# Side-chain requirements of an antibody Fv directed at ribosome hibernation promoting factor

The target is ribosome hibernation promoting factor from Planctomycetota: MLFTITGKHLDVTEAMKAHAEEKTAKLPRYFDGINQVEVVIEGNEGGRTSVEIIARGEHNNIFIAKEAGDDTYACIDIVVHKLQRQLRKKKQKQRNNKHIPGPSAAGIPPESEEEVA

The starting antibody Fv is: VH: QVQLVQSGAEVKKPGSSVKVSCKASGYTFTSHDISWVRQAPGQGLEYLGIILIYGSYTNYNEKFKGRVTITADKSTSTAYMELSSLRSEDTAVYYCARSGDSSSPDGGGMDVWGQGTMVTVSS VL: DVVMTQSPLSLPVTLGQPASISCRSSQSLLSGDGNNNLYWFQQRPGQSPRRLIYKASNRASGVPDRFSGSGSGTDFTLKISRVEAEDVGVYYCMQLRSMTFTFGQGTKLEIK

Structure prediction before any mutation:
């Protein structure tokens, strides 16, 4: 899986990169077609950060989540949780309805999930 | 010019706690993480944990979770490691090291180490 | 945790001869960015560890060119082309692919 991480107004450390890559490496478990992850971490005034993660898959599937807060590592965890829920919902919708998802089904549905540790 | 200077050697009794300091200089303190590693006499290196200075986030080696606390004071550019409920097996040299910026020409990964702090636990 | 295994654990060498140290990981250290998150450190007697090699094959600033790193995925090697007296010490590999960093057991290099 292709992985990229970019910092805006914040230096991305090897520990941030290791954390982000480790957490996002689980995403294909929830949706097998995921082949690319892009992480953007932006440092904001007052020491806050925002984390955006874009997971891309086959057939133009795109999943996006974002979180902001004071703890960059926690923001990464929350964003990955949000993506896991979107991916699970997408897979369950395909299974339940025997429906090939159109562009609307590739949108970002509300999240629910089961953790894999 | 980049330096990590640690506090001096300590002799402690079993059951007590120790707090080791690591003062950083020569770089922007919030641009790097601080890791803690120990080495018992004649033994290898053992990772204790890390603090992300920018966000004050911590991650600990599960072996030490519950006994180790890592903190930082941005105003003094100083990181701290506290180990509680000391045992004789905790006798070791304790190192701080910074985790480098992944975009740096030096490539990150514990690029600067402190001089080490000997902690002796004896009855 | 990612387990790092070094061999040999003890390495007596003759001055001027080559030395080779193996490091194996229980999981791939290859990142999606194409880099291997594997680092080599040297610890001379009585000193703090010093980084020799970053991202498997890149020499750190100030490290002599007789040191080289190679490998990918799970198998890595540190080589010293001609061992000098100042190379005595313990050598460690470390992975930074997982948030819980782990070291190999160390390889003690001694002059015969």

The modelled site centres on the target helix running from Glu14 to Glu22 and the preceding loop, Asp11 to Thr13. Around them lie the N-terminal residues Met1 to Phe3, strand residues between Gly43 and Thr49, and a patch formed by Asp70, Asp71 and Tyr73. Numbering is sequential along each chain and follows no antibody convention.

All structures and effects on binding described here are computed rather than measured. Each candidate carries one mutation and is compared with the reference, the best design up to that point.

## Light-chain loops and CDR-H1

The first candidate has glutamate in place of light-chain Asn37, and predicted binding is reduced. The mutation adds length and negative charge in CDR-L1. Neither this candidate nor the starting design is placed reliably on the target, so no contact can account for the loss.

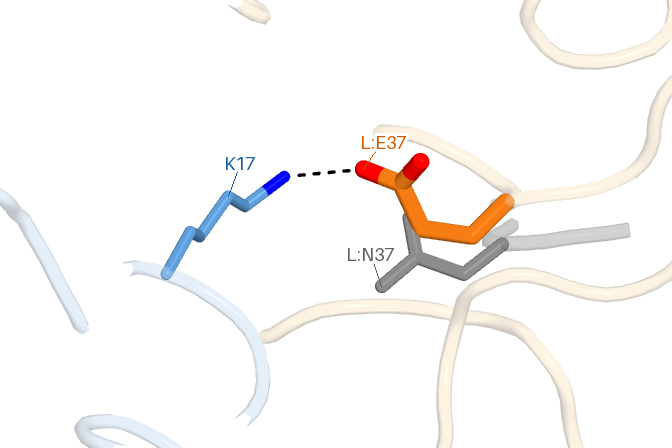
Glutamate in place of light-chain Asn37 near target Lys17, with the old side chain gray, the new one orange and the target blue. Here and below, any dashes link polar atoms that lie close in one sampled model; the text counts only contacts that most of the models share.

Valine in place of heavy-chain Asp33 also reduces predicted binding. A carboxylate in CDR-H1 gives way to a branched hydrocarbon that cannot accept hydrogen bonds. The polar group may matter, although the uncertain binding geometry leaves this a conjecture.

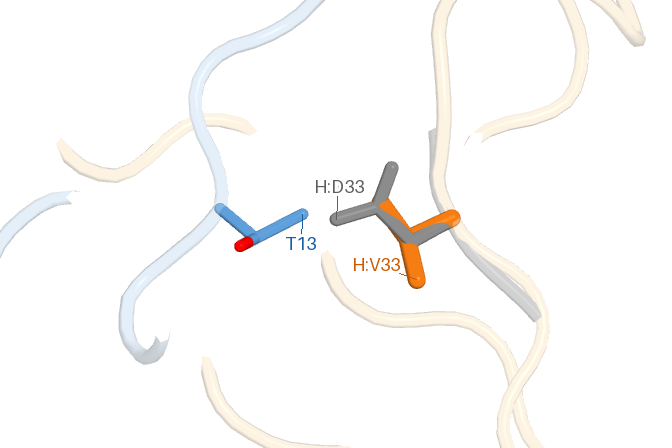
Valine in place of heavy-chain Asp33 beside target Thr13, with the old binder superposed on the new pose.

With glutamate in place of heavy-chain Asp33, predicted binding is again reduced. The pose remains unresolved, but since the charge is retained, the result suggests that the length of aspartate counts as well.

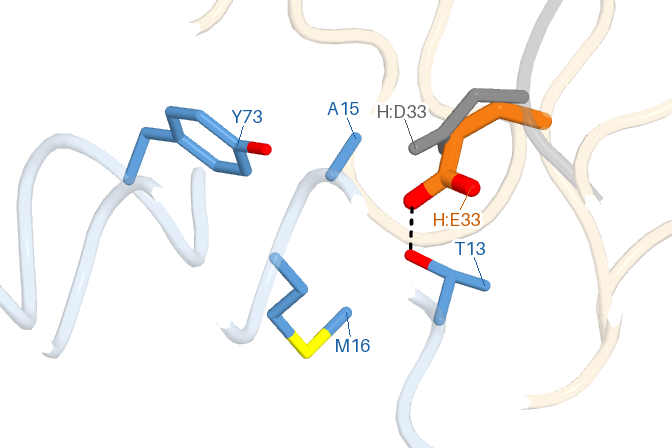
Glutamate in place of heavy-chain Asp33, with target Thr13, Ala15, Met16 and Tyr73.

Serine in place of light-chain Gly32 lowers predicted binding. Adding a side chain takes up space and restricts the backbone, either of which could disturb CDR-L1, but there is no dependable complex in which to check this.

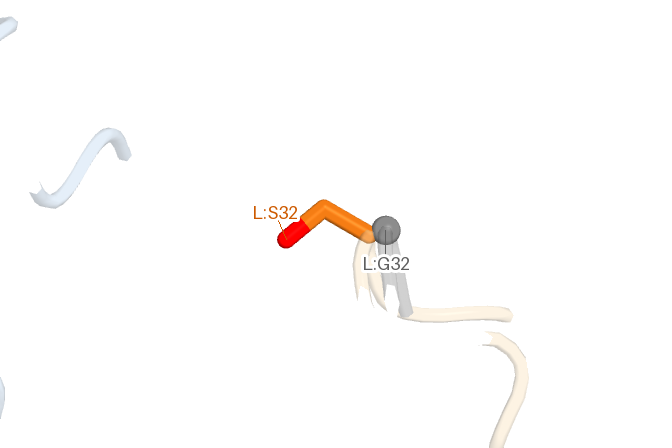
Serine in place of light-chain Gly32, with the old binder overlaid on the new pose and no target residue near enough to draw.

Histidine in place of light-chain Arg97 leaves predicted binding essentially unchanged. This CDR-L3 side chain becomes shorter and largely neutral, and the Fv still lacks a well-defined orientation. The starting design remains the reference.

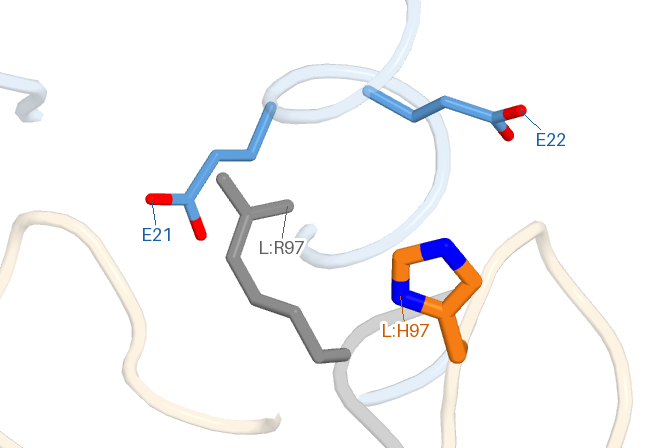
Histidine in place of light-chain Arg97, near target Glu21 and Glu22.

## The start of the target helix and its preceding loop

With leucine in place of heavy-chain Asp101, predicted binding is greatly improved. The complex is now modelled with confidence, and the leucine, in CDR-H3, rests against target Asp11 and Thr13. An aspartate here would plausibly be repelled by target Asp11 and be costly to bury, whereas leucine offers an uncharged surface for packing. This candidate becomes the reference.

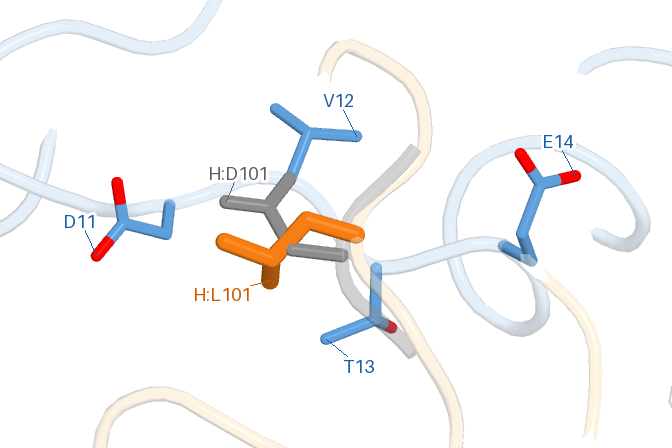
Leucine in place of heavy-chain Asp101, alongside target Asp11, Val12, Thr13 and Glu14.

Glutamate in place of heavy-chain Asp33, tested on the new reference, reduces predicted binding once more. Aspartate lies against target Thr13 and hydrogen-bonds to it. Glutamate keeps these interactions and also bonds to target Tyr73, so the contacts alone do not explain the loss. The longer side chain may fit only with strain, which would agree with the earlier glutamate result. Aspartate is retained.

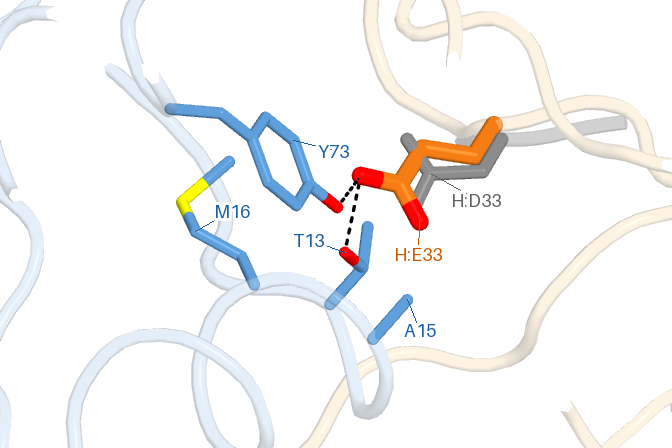
Glutamate in place of heavy-chain Asp33, shown among target Thr13, Ala15, Met16 and Tyr73.

Isoleucine in place of heavy-chain Ser99 improves predicted binding. The serine has no persistent contact with the target, and isoleucine only grazes target Glu14 and Ala15. Hydrogen bonds appear elsewhere, however, between the heavy-chain Gly109 backbone and target Glu14, and between light-chain Ser31 and target Lys17. The bulkier residue may therefore act indirectly, by settling CDR-H3 and its neighbours against the helix. The mutation is carried forward.

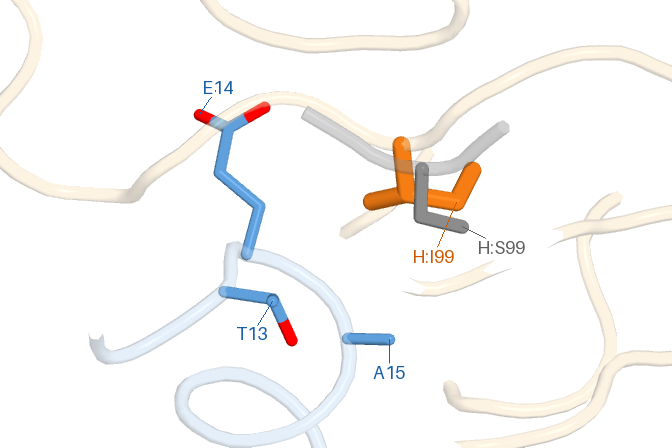
Isoleucine in place of heavy-chain Ser99, with target Thr13, Glu14 and Ala15.

The next candidate has tyrosine in place of light-chain Asn37, and predicted binding is improved. Asparagine makes only marginal contact with target Glu14 and Lys17, while tyrosine packs against both. Its broad, neutral ring probably covers the aliphatic parts of these charged side chains, as the glutamate tried earlier could not. Tyrosine joins the reference.

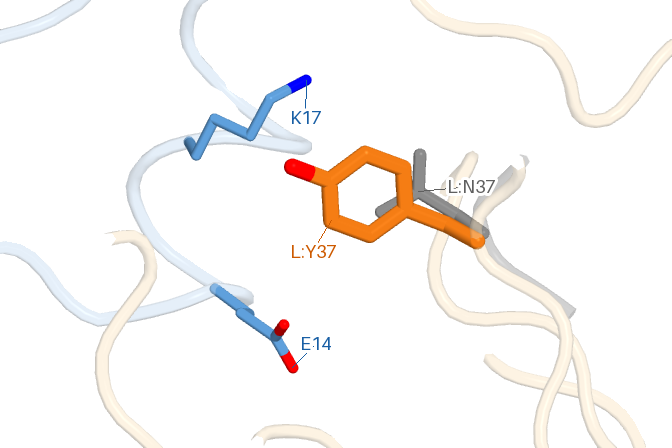
Tyrosine in place of light-chain Asn37, beside target Glu14 and Lys17.

## The target strands and N-terminus

With glycine in place of heavy-chain Tyr54, predicted binding is about the same. The CDR-H2 tyrosine lies across target Gly43, Gly47 and Thr49, and glycine keeps no lasting contact. That the whole ring can be removed suggests that this patch contributes little on balance. The reference keeps its tyrosine.

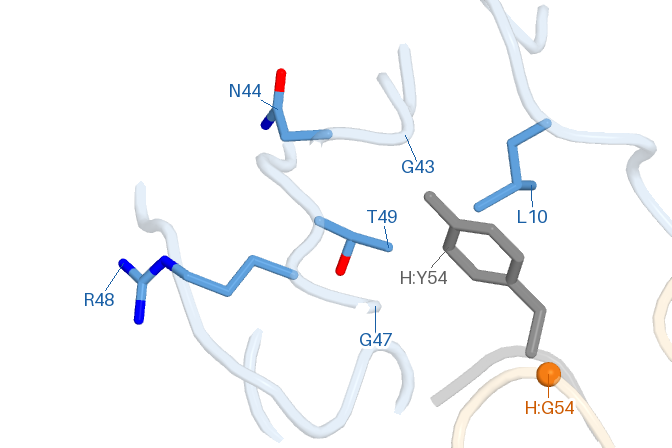
Glycine in place of heavy-chain Tyr54, with target residues including Gly43, Gly47 and Thr49.

Methionine in place of light-chain Gly32 sharply reduces predicted binding. The glycine backbone hydrogen-bonds to target Glu21 and to the backbone of target Phe3. Methionine keeps the Glu21 bond and packs against target Met1 and Phe3, but the backbone pairing is lost. Target Lys17 also loses its bond to light-chain Ser31, and its packing with light-chain Tyr37 gives way to a hydrogen bond. Together with the serine result, this implies that CDR-L1 needs glycine here to seat properly, and the mutation is discarded.

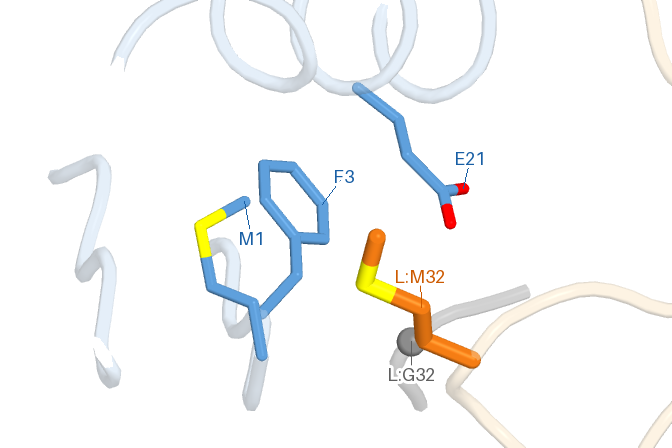
Methionine in place of light-chain Gly32, near target Met1, Phe3 and Glu21.

## Target Tyr73 and the adjoining helix face

Valine in place of heavy-chain Tyr57 makes no appreciable difference to predicted binding. Either residue in this CDR-H2 position contacts target Asp71 and Tyr73, and with valine, heavy-chain Asn59 also reaches target Tyr73. A smaller hydrophobic group appears sufficient, though it offers no advantage and is not adopted.

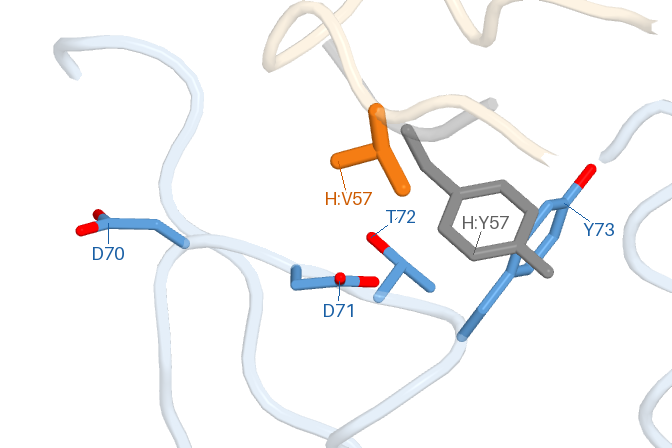
Valine in place of heavy-chain Tyr57, next to target Asp70, Asp71, Thr72 and Tyr73.

With asparagine in place of heavy-chain Gly108, predicted binding is reduced. The CDR-H3 glycine just brushes target Glu14, whereas asparagine packs against it, so lost contact is not the explanation. The side chain may instead crowd the polar partners of that glutamate or disfavour the loop's conformation. Glycine stays.

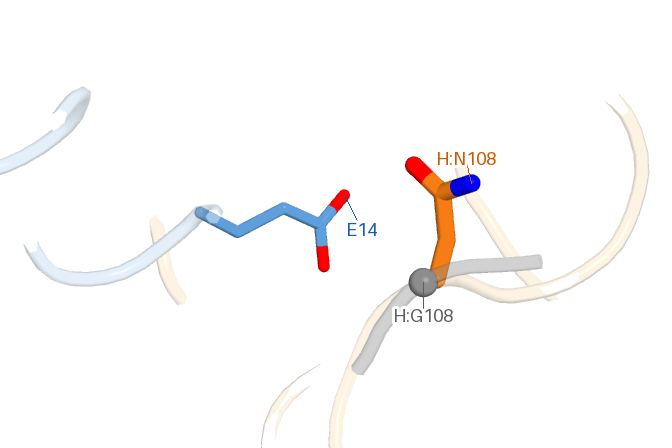
Asparagine in place of heavy-chain Gly108, beside target Glu14.

Phenylalanine in place of light-chain Met99 leaves predicted binding effectively unchanged. From CDR-L3, methionine leans on target Tyr73, while phenylalanine meets target Ala15 and His19 on the helix. One packing arrangement seems to compensate for the other, and the reference stands.

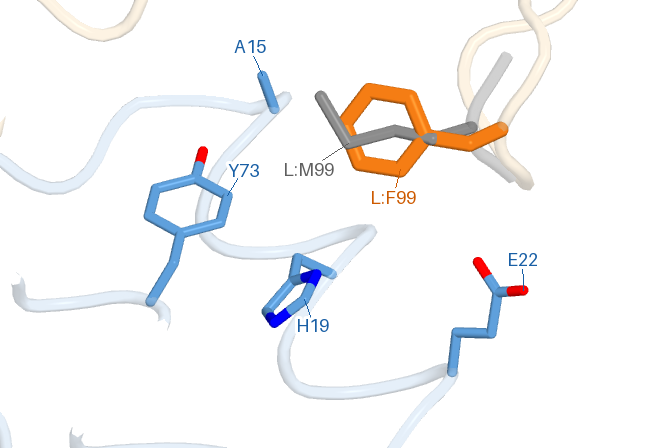
Phenylalanine in place of light-chain Met99, with target Ala15, His19, Glu22 and Tyr73.

For aspartate in place of heavy-chain Leu52, predicted binding is much as before. The CDR-H2 leucine sits against target Met16 and Tyr73. Aspartate gives up Met16, stays against Tyr73, and hydrogen-bonds to target Thr13 and Tyr73. Heavy-chain Ser31 and Ser56 gain packing with target Asp11 and Asp71, respectively. In exchange, heavy-chain Ser102 loses its packing with target Val12, and light-chain Lys55 its salt bridge to target Glu14. The gains and losses apparently cancel, and leucine is kept.

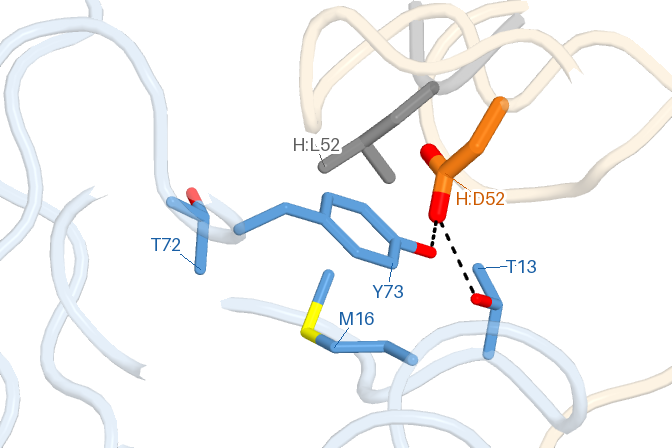
Aspartate in place of heavy-chain Leu52, among target Thr13, Met16, Thr72 and Tyr73.

## The interface as a whole

The best design combines leucine in place of heavy-chain Asp101, isoleucine in place of heavy-chain Ser99 and tyrosine in place of light-chain Asn37. Its interface is confidently modelled, and predicted binding is greatly improved over the start.

Its sequence is: VH: QVQLVQSGAEVKKPGSSVKVSCKASGYTFTSHDISWVRQAPGQGLEYLGIILIYGSYTNYNEKFKGRVTITADKSTSTAYMELSSLRSEDTAVYYCARIGLSSSPDGGGMDVWGQGTMVTVSS VL: DVVMTQSPLSLPVTLGQPASISCRSSQSLLSGDGNNYLYWFQQRPGQSPRRLIYKASNRASGVPDRFSGSGSGTDFTLKISRVEAEDVGVYYCMQLRSMTFTFGQGTKLEIK

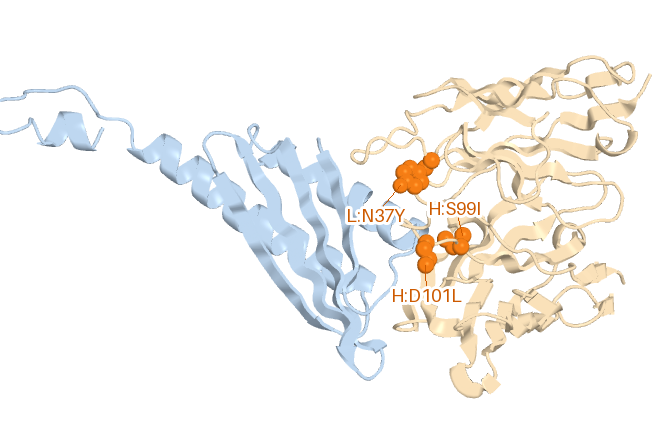
The final complex, with the target pale blue, the binder pale orange and the side chains that differ from the start as orange spheres.

The predictions favor a binder that holds the target helix and its preceding loop with close packing and a network of polar bonds. Heavy-chain Gly100 and Ser102 pair with the target backbone at Glu14 and Val12. Target Glu14 also engages the heavy-chain Gly109 backbone and light-chain Tyr39 and Lys55. Further along, light-chain Asp33 and Arg97 form salt bridges with target Lys17 and Glu21, respectively, and light-chain Ser31 bonds to both. Most of these roles rest on the modelled structure alone.

The strongest predicted gain comes from hydrophobic leucine instead of an acid at heavy-chain position 101, facing target Asp11 and Thr13. A branched hydrophobic residue is also favored at heavy-chain 99, an aromatic ring at light-chain 37, and the short aspartate at heavy-chain 33. Heavy-chain 52, 54 and 57 and light-chain 99 tolerate the substitutions tried. The predictions argue against glutamate at light-chain 37, valine or glutamate at heavy-chain 33, and replacing the glycines at light-chain 32 and heavy-chain 108, even where a larger side chain adds contact with the target.